Side-chain replacements in a minibinder against bdelloid profilin

The target was profilin, an actin-binding protein, from a bdelloid rotifer. The site lay mainly on its N-terminal and C-terminal helices and the short tail that ends the chain.

Target sequence: MSGWDQYITNLTSQGITHAGIFGADGSRWAASPNFPNIDNIRDELPKAFSSSPSGILVNGEKYIFIRSAENFAILRKSADGMVVVKLNQAYIVSIGVNQKPEMIIGATSKMGEYLKNCGF

Starting minibinder, 83 residues: DDLPESLREQIEAVLYFARFLKRLRAGEPVSPADIRRYIRRLRRELRRMRRSPDFVPDMPAWRGLRRYYREFKRELRRRLRRQ

A model of the two together, with the target as the first chain:
Amino acid sequence: MSGWDQYITNLTSQGITHAGIFGADGSRWAASPNFPNIDNIRDELPKAFSSSPSGILVNGEKYIFIRSAENFAILRKSADGMVVVKLNQAYIVSIGVNQKPEMIIGATSKMGEYLKNCGF
Amino acid sequence: DDLPESLREQIEAVLYFARFLKRLRAGEPVSPADIRRYIRRLRRELRRMRRSPDFVPDMPAWRGLRRYYREFKRELRRRLRRQ
């Protein structure tokens, strides 16, 4: 638990507004202060990686699905960007208030590659 | 306060060894001497991490690097059996 907070700090220290790591079972492993509420984490995060990808509801507002690859998805809500990286046991979620997804995808994807290579 | 530097070093170490394992699994012709060199470097990284005042056994980087140590030894043994 405490070891996971450093990864959130790493992401936010790079300028990402909100960062979180959530277990595939819906549990919250770590999240930055004031991370937006995703009420149904188990149901919402997988939507971007389904065979018919769709947007993700965050605090009742929809981040529109833009595109995905095998291990990451890019979404947008107005001027805000969202990147979700899929691990074997969890998701990394980065939200950039007034940040385009391309401004946050590099850091989020590198963290995902690292954690996956650590066995997650 | 100095979190980004220490964490950055852990991230880079894990990714460095992960790339080498991918090369081995892709069938790249790598000599046993080269594999031994990577094992020695990995052992030094594990030793450095364990001596850190912030070390805990459940650190993701520790788990990852120890897994690579076992994998590199397995790959070395497999390649030596082919000789």

In the starting model, binder helix 1 laid L7, I11, V14 and L15 across the two target helices, largely around target Y114, while binder helix 3 met the end of the C-terminal helix and the tail. All structures and changes in binding were computed, and none was checked by experiment. Each variant was made from the best design so far, called the reference, and compared with it.

1. D34R reversed a charge on binder helix 2, where the aspartate had no persistent contact with profilin. The replacement was predicted to be neutral for binding and was not kept. The arginine found no partner either, presumably because this position lay away from the interface.

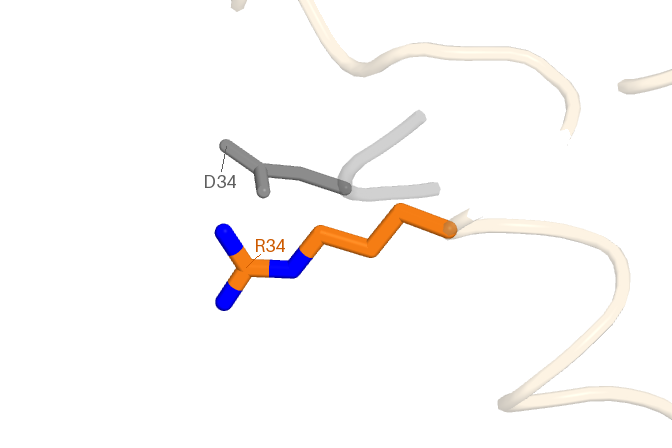
D34R, with no target residue near enough to draw; close-ups show the old side chain in gray, the new one in orange and any target residues in blue. Only one of the repeated predictions is pictured each time, with dashes for its possible hydrogen bonds; only those that persist from model to model count as bonds in the text.

2. L15A shortened a helix 1 leucine that rested against target K110, E113 and Y114. The computed effect was affinity-neutral, and the leucine stayed. Alanine gave up those contacts, which suggested that this packing contributed little on balance.

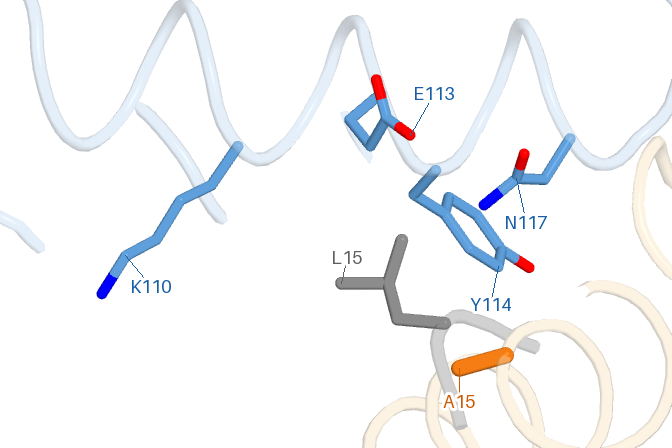
L15A beside target K110, E113, Y114 and N117.

3. P60F put an aromatic ring in place of the helix 3 proline that nestled among target W4, Y7, C118 and F120. The variant was modelled as a severely compromised binder and was dropped. It could not be placed reliably on the target, probably because a hydrophobic recess that suited the compact proline had no room for phenylalanine.

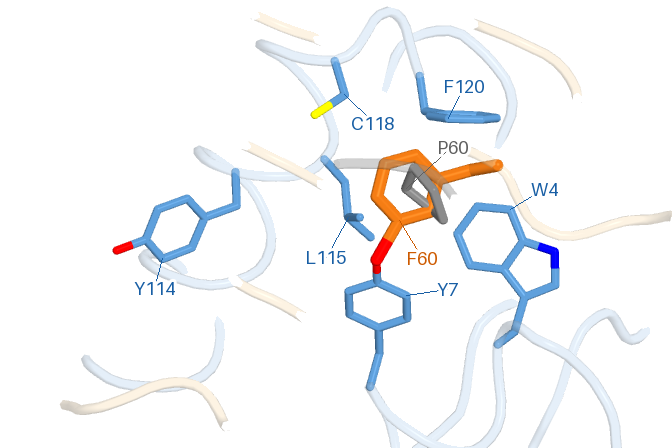
P60F among target W4, Y7, Y114, L115, C118 and F120.

4. Y68E replaced a helix 3 tyrosine that leaned on target N117 and hydrogen-bonded to its side chain and backbone. With glutamate there, the binder was expected to grip far more loosely than the reference, so tyrosine remained. No dependable bound structure emerged. A carboxylate may have been costly to desolvate beside N117, and it could not donate a hydrogen bond.

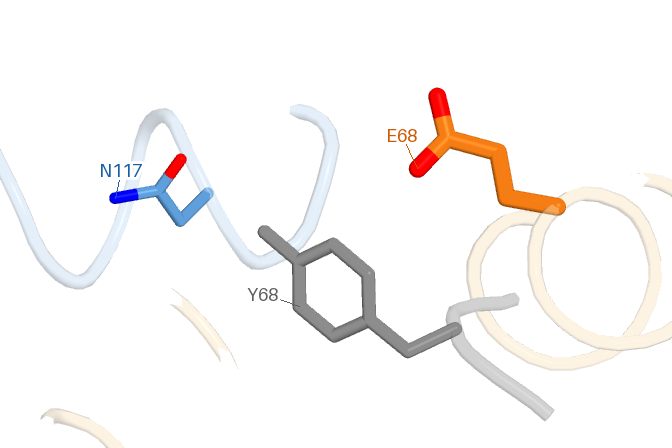
Y68E, overlaid on the reference pose, beside target N117.

5. Q10I and G64K were made together: Q10 on helix 1 had grazed target Y114, and G64 on helix 3 had just reached target N117 and C118. Relative to the reference, the pair greatly weakened the predicted association and was discarded. The binding geometry became uncertain. Lysine may have crowded a close approach that glycine allowed, but neither replacement was tested alone.

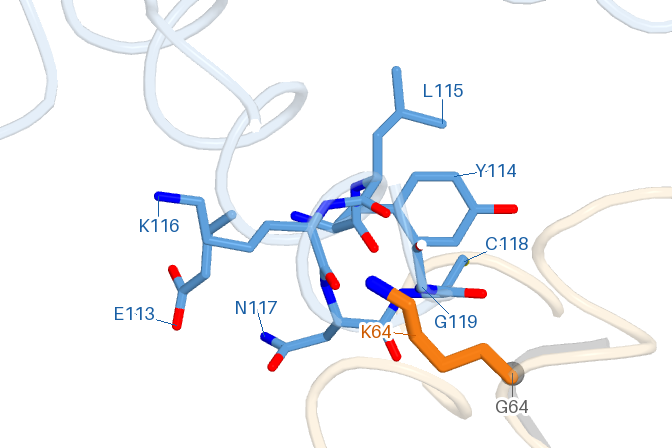
G64K, overlaid on the reference pose, with the target stretch from E113 to G119.

6. Q10F and P60F placed phenylalanines at the glutamine that skimmed target Y114 and at the proline seated against target W4, Y7, C118 and F120. Together they were a large setback for predicted binding and were not retained. The model settled on no convincing arrangement. Since P60F had been very damaging alone, little could be learned about Q10F.

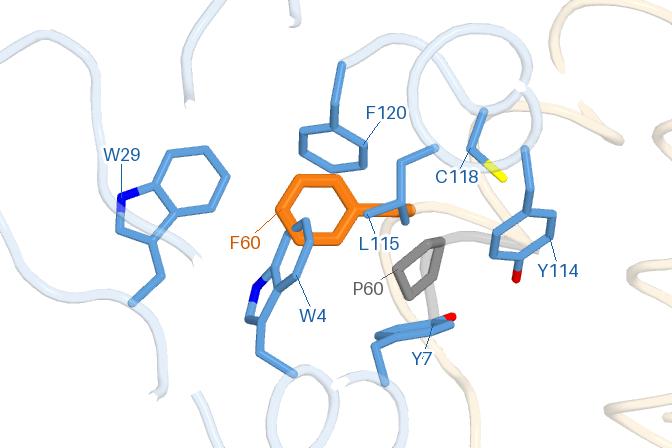
P60F, overlaid on the reference pose, with target residues including W4, Y7, W29, C118 and F120.

7. V14A trimmed the helix 1 valine that sat against target Y114, N117 and C118. It was computed to be strongly affinity-reducing, and valine was kept. The variant had no well-defined position on profilin. Removing two methyl groups probably left a gap in the middle of the interface.

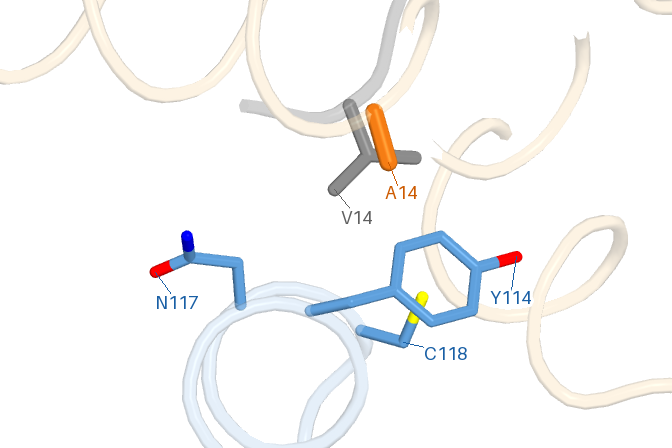
V14A facing target Y114, N117 and C118.

8. Q10D introduced a shorter, acidic side chain where the binder's glutamine had brushed target Y114. In the prediction, the variant behaved as the equal of the reference, which stood. Aspartate made the same glancing contact, consistent with a peripheral position that tolerated either polar residue.

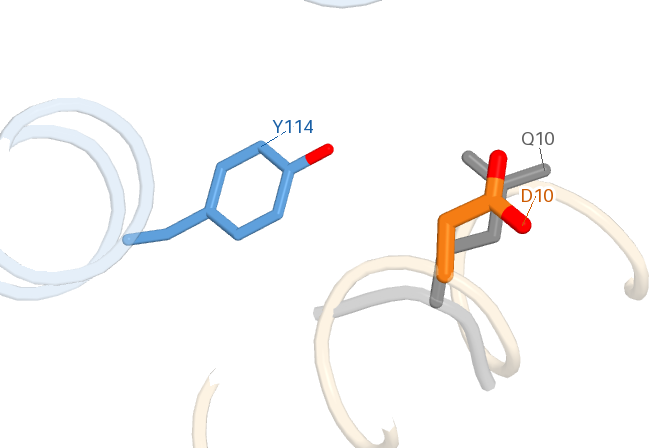
Q10D beside target Y114.

9. V14L enlarged the binder valine lodged against target Y114, N117 and C118. The resulting binder was expected to hold the target much more loosely than the reference and was set aside. Its placement was too uncertain to assign contacts. Taken with V14A, this implied a closely fitted space, with alanine too small and leucine too long or differently branched.

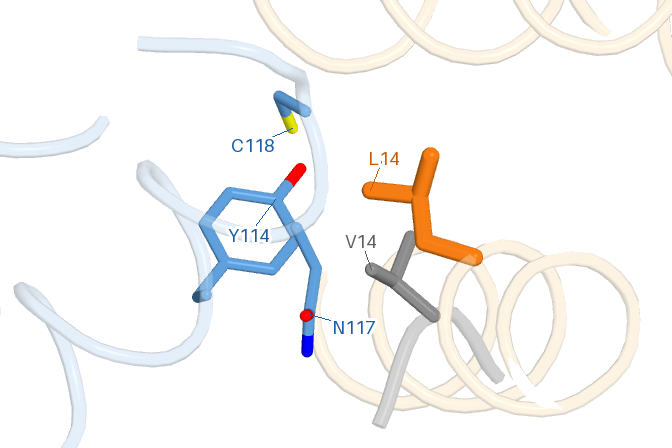
V14L facing target Y114, N117 and C118.

10. R8N exchanged a helix 1 arginine that had no lasting contact with the target. Relative to the reference, it greatly strengthened the predicted association, and this variant became the new reference. Binder N8 formed a hydrogen bond to target N10. The short amide probably met its partner at a distance that the long, flexible arginine matched poorly.

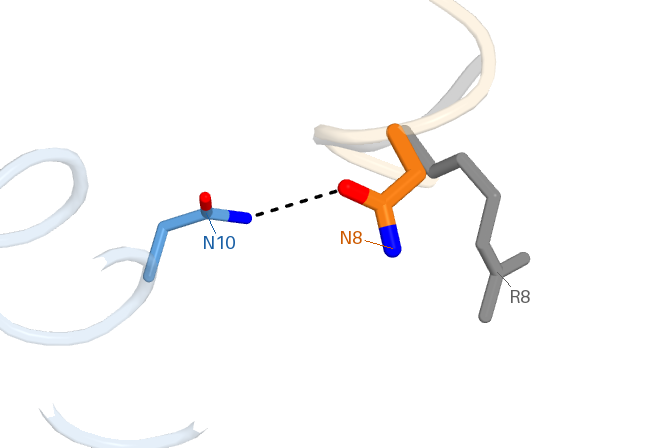
R8N beside target N10.

11. A33G removed a methyl group from helix 2, at a position that did not engage profilin. For predicted binding this was a neutral change, and it was not carried forward. Glycine made no contact either, and any cost to helix stability apparently did not reach the interface.

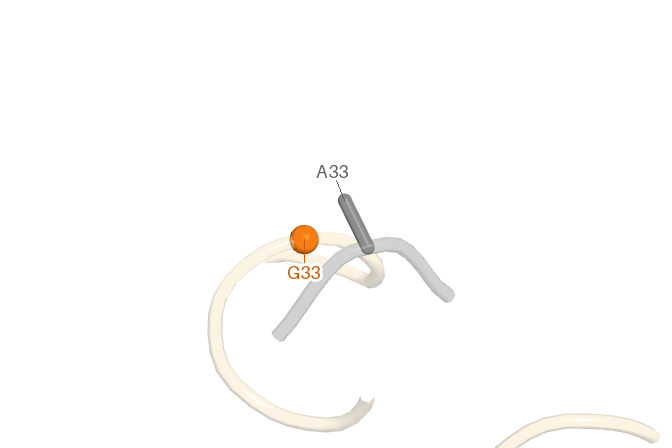
A33G, with no target residue close enough to be shown.

12. A18G and V56E combined a replacement on helix 1, where alanine lay against target N117, with one in a loop, where valine had no regular target partner. The pair was computed to be affinity-enhancing and joined R8N in the reference. Neither new residue made a stable contact; binder V14 also lost its packing on target N117, and binder Y68 its hydrogen bond to that residue's backbone. The contacts did not explain the gain, and neither replacement could be credited separately.

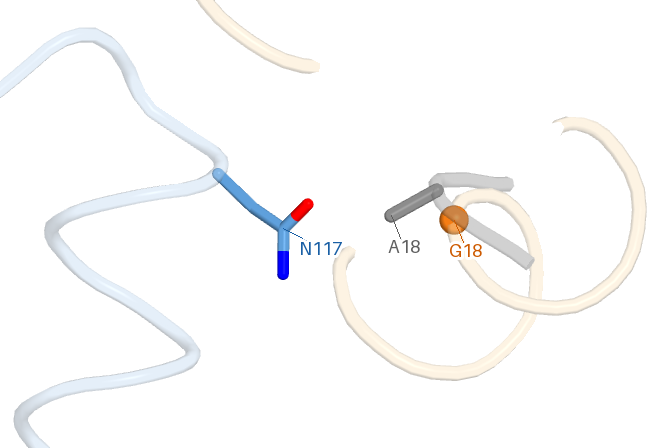
A18G beside target N117.

13. R63E reversed the charge of a helix 3 arginine that lay against target F120. The variant was modelled as a poorer binder and was rejected. Glutamate did not engage the target, and the backbone hydrogen bond from binder A61 to target Y114 disappeared. Because F120 ended the target chain, its terminal carboxylate may have favored a positive neighbor.

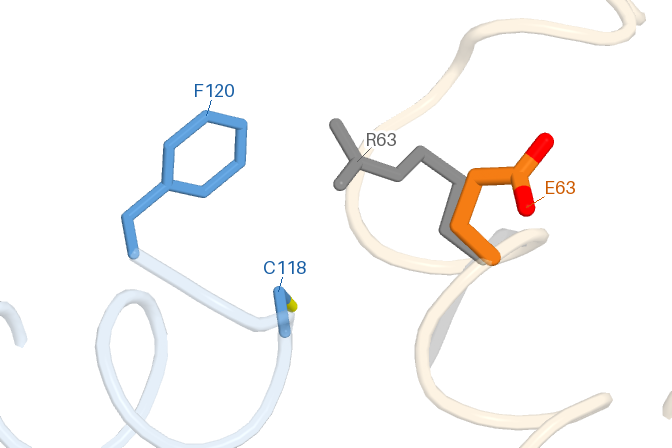
R63E near target C118 and F120.

14. R63F put an aromatic ring in place of that same arginine next to target F120. The binder was then expected to grip less tightly than the reference, so arginine stayed. The new ring did not settle against F120 or any other target residue. Along with R63E, this suggested that hydrophobic bulk could not stand in for positive charge.

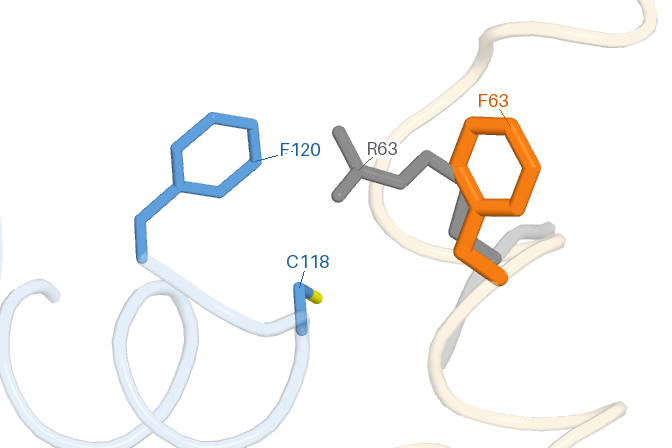
R63F near target C118 and F120.

15. Y68L replaced the helix 3 tyrosine, which in this reference still touched target N117 and hydrogen-bonded to its side chain. It strengthened the modelled association and was taken into the reference. Leucine only grazed N117, but binder V14 regained its packing there, and binder R19 now lay against target E113 and formed a salt bridge with it. A smaller nonpolar residue may have let helix 1 seat better without the charge introduced by Y68E, although that variant had been made in an earlier background.

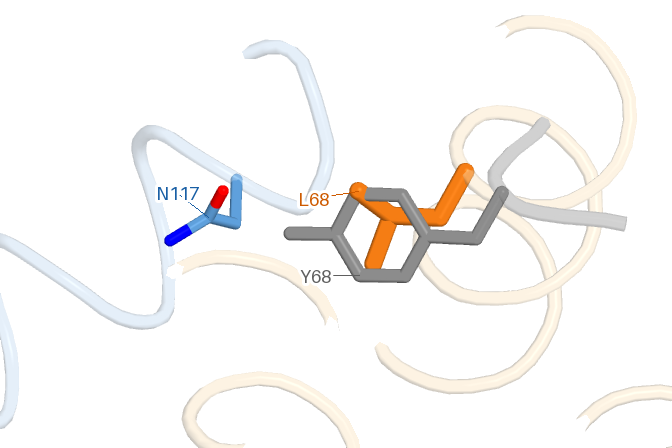
Y68L beside target N117.

16. R63K exchanged the binder arginine that by now hydrogen-bonded to the backbone of target C118 and G119 while resting on F120. With lysine, the binder was expected to hold about as tightly as the reference, which was left unchanged. Lysine retained only a light touch on C118. Across the replacements at this position, positive charge therefore seemed to matter more than arginine's particular contacts.

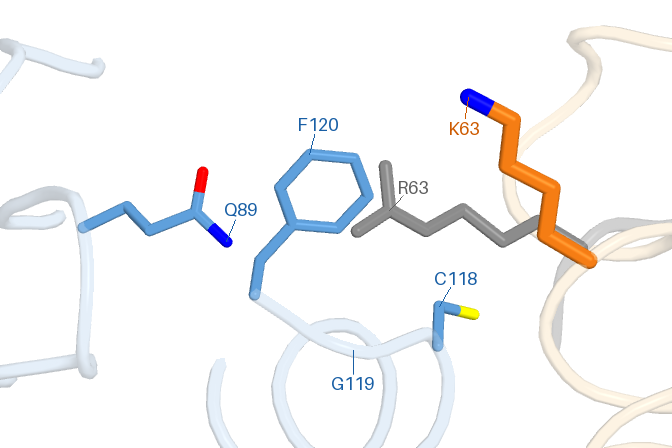
R63K with target Q89, C118, G119 and F120.

17. Y16R replaced a helix 1 tyrosine that had no sustained contact with profilin. It left the predicted association essentially unaltered and was not adopted. Arginine also stayed clear of the target, probably because this position pointed away from the binding face.

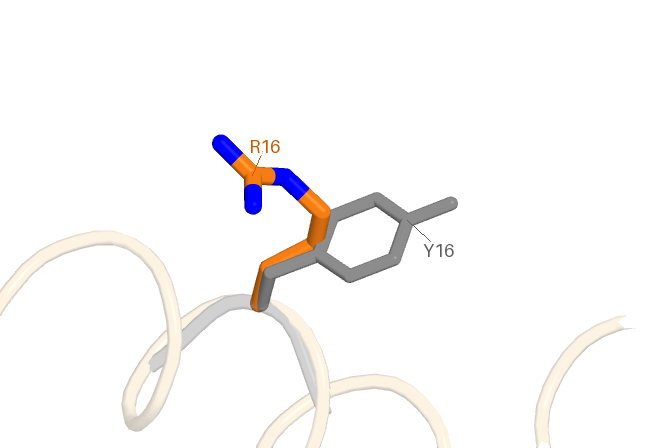
Y16R, with no target residue within drawing range.

The best design carried R8N, A18G, V56E and Y68L. It was predicted to bind far better than the starting minibinder, and its interface was modelled with confidence.

Final sequence: DDLPESLNEQIEAVLYFGRFLKRLRAGEPVSPADIRRYIRRLRRELRRMRRSPDFEPDMPAWRGLRRLYREFKRELRRRLRRQ

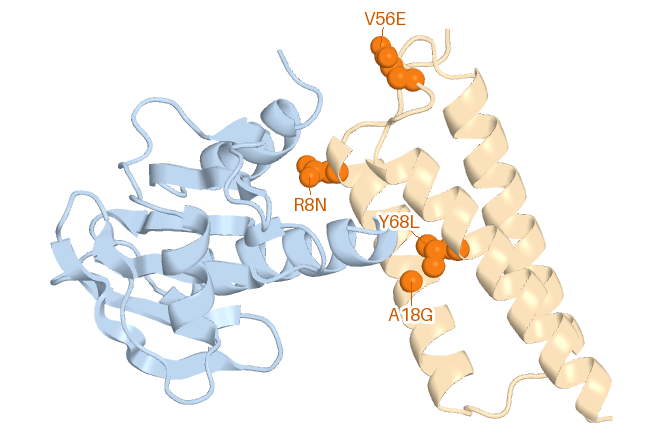
The final complex, with profilin in pale blue, the binder in pale orange and the side chains that differ from the start as orange spheres.

Against this profilin, the predictions favored compact, closely fitted nonpolar residues at the center: valine at binder position 14 against target Y114, N117 and C118, and proline at 60 among target W4, Y7, C118 and F120. Around them, they favored asparagine at binder position 8 to hydrogen-bond with target N10, arginine or lysine at 63 near the target's C terminus, and leucine over tyrosine at 68. Binder G18 and E56 were favored as a pair, for reasons that remained unclear.

The final model also used binder L7, I11, A61 and R67, along with salt bridges from binder E12 and R19 to target K110 and E113, respectively, though none of these positions was varied. Single replacements at binder positions 10, 15, 16, 33 and 34 made little difference. The predictions argued against shrinking or enlarging binder V14, a bulky ring at 60, an acidic or aromatic residue at 63, glutamate at 68, and Q10I combined with G64K.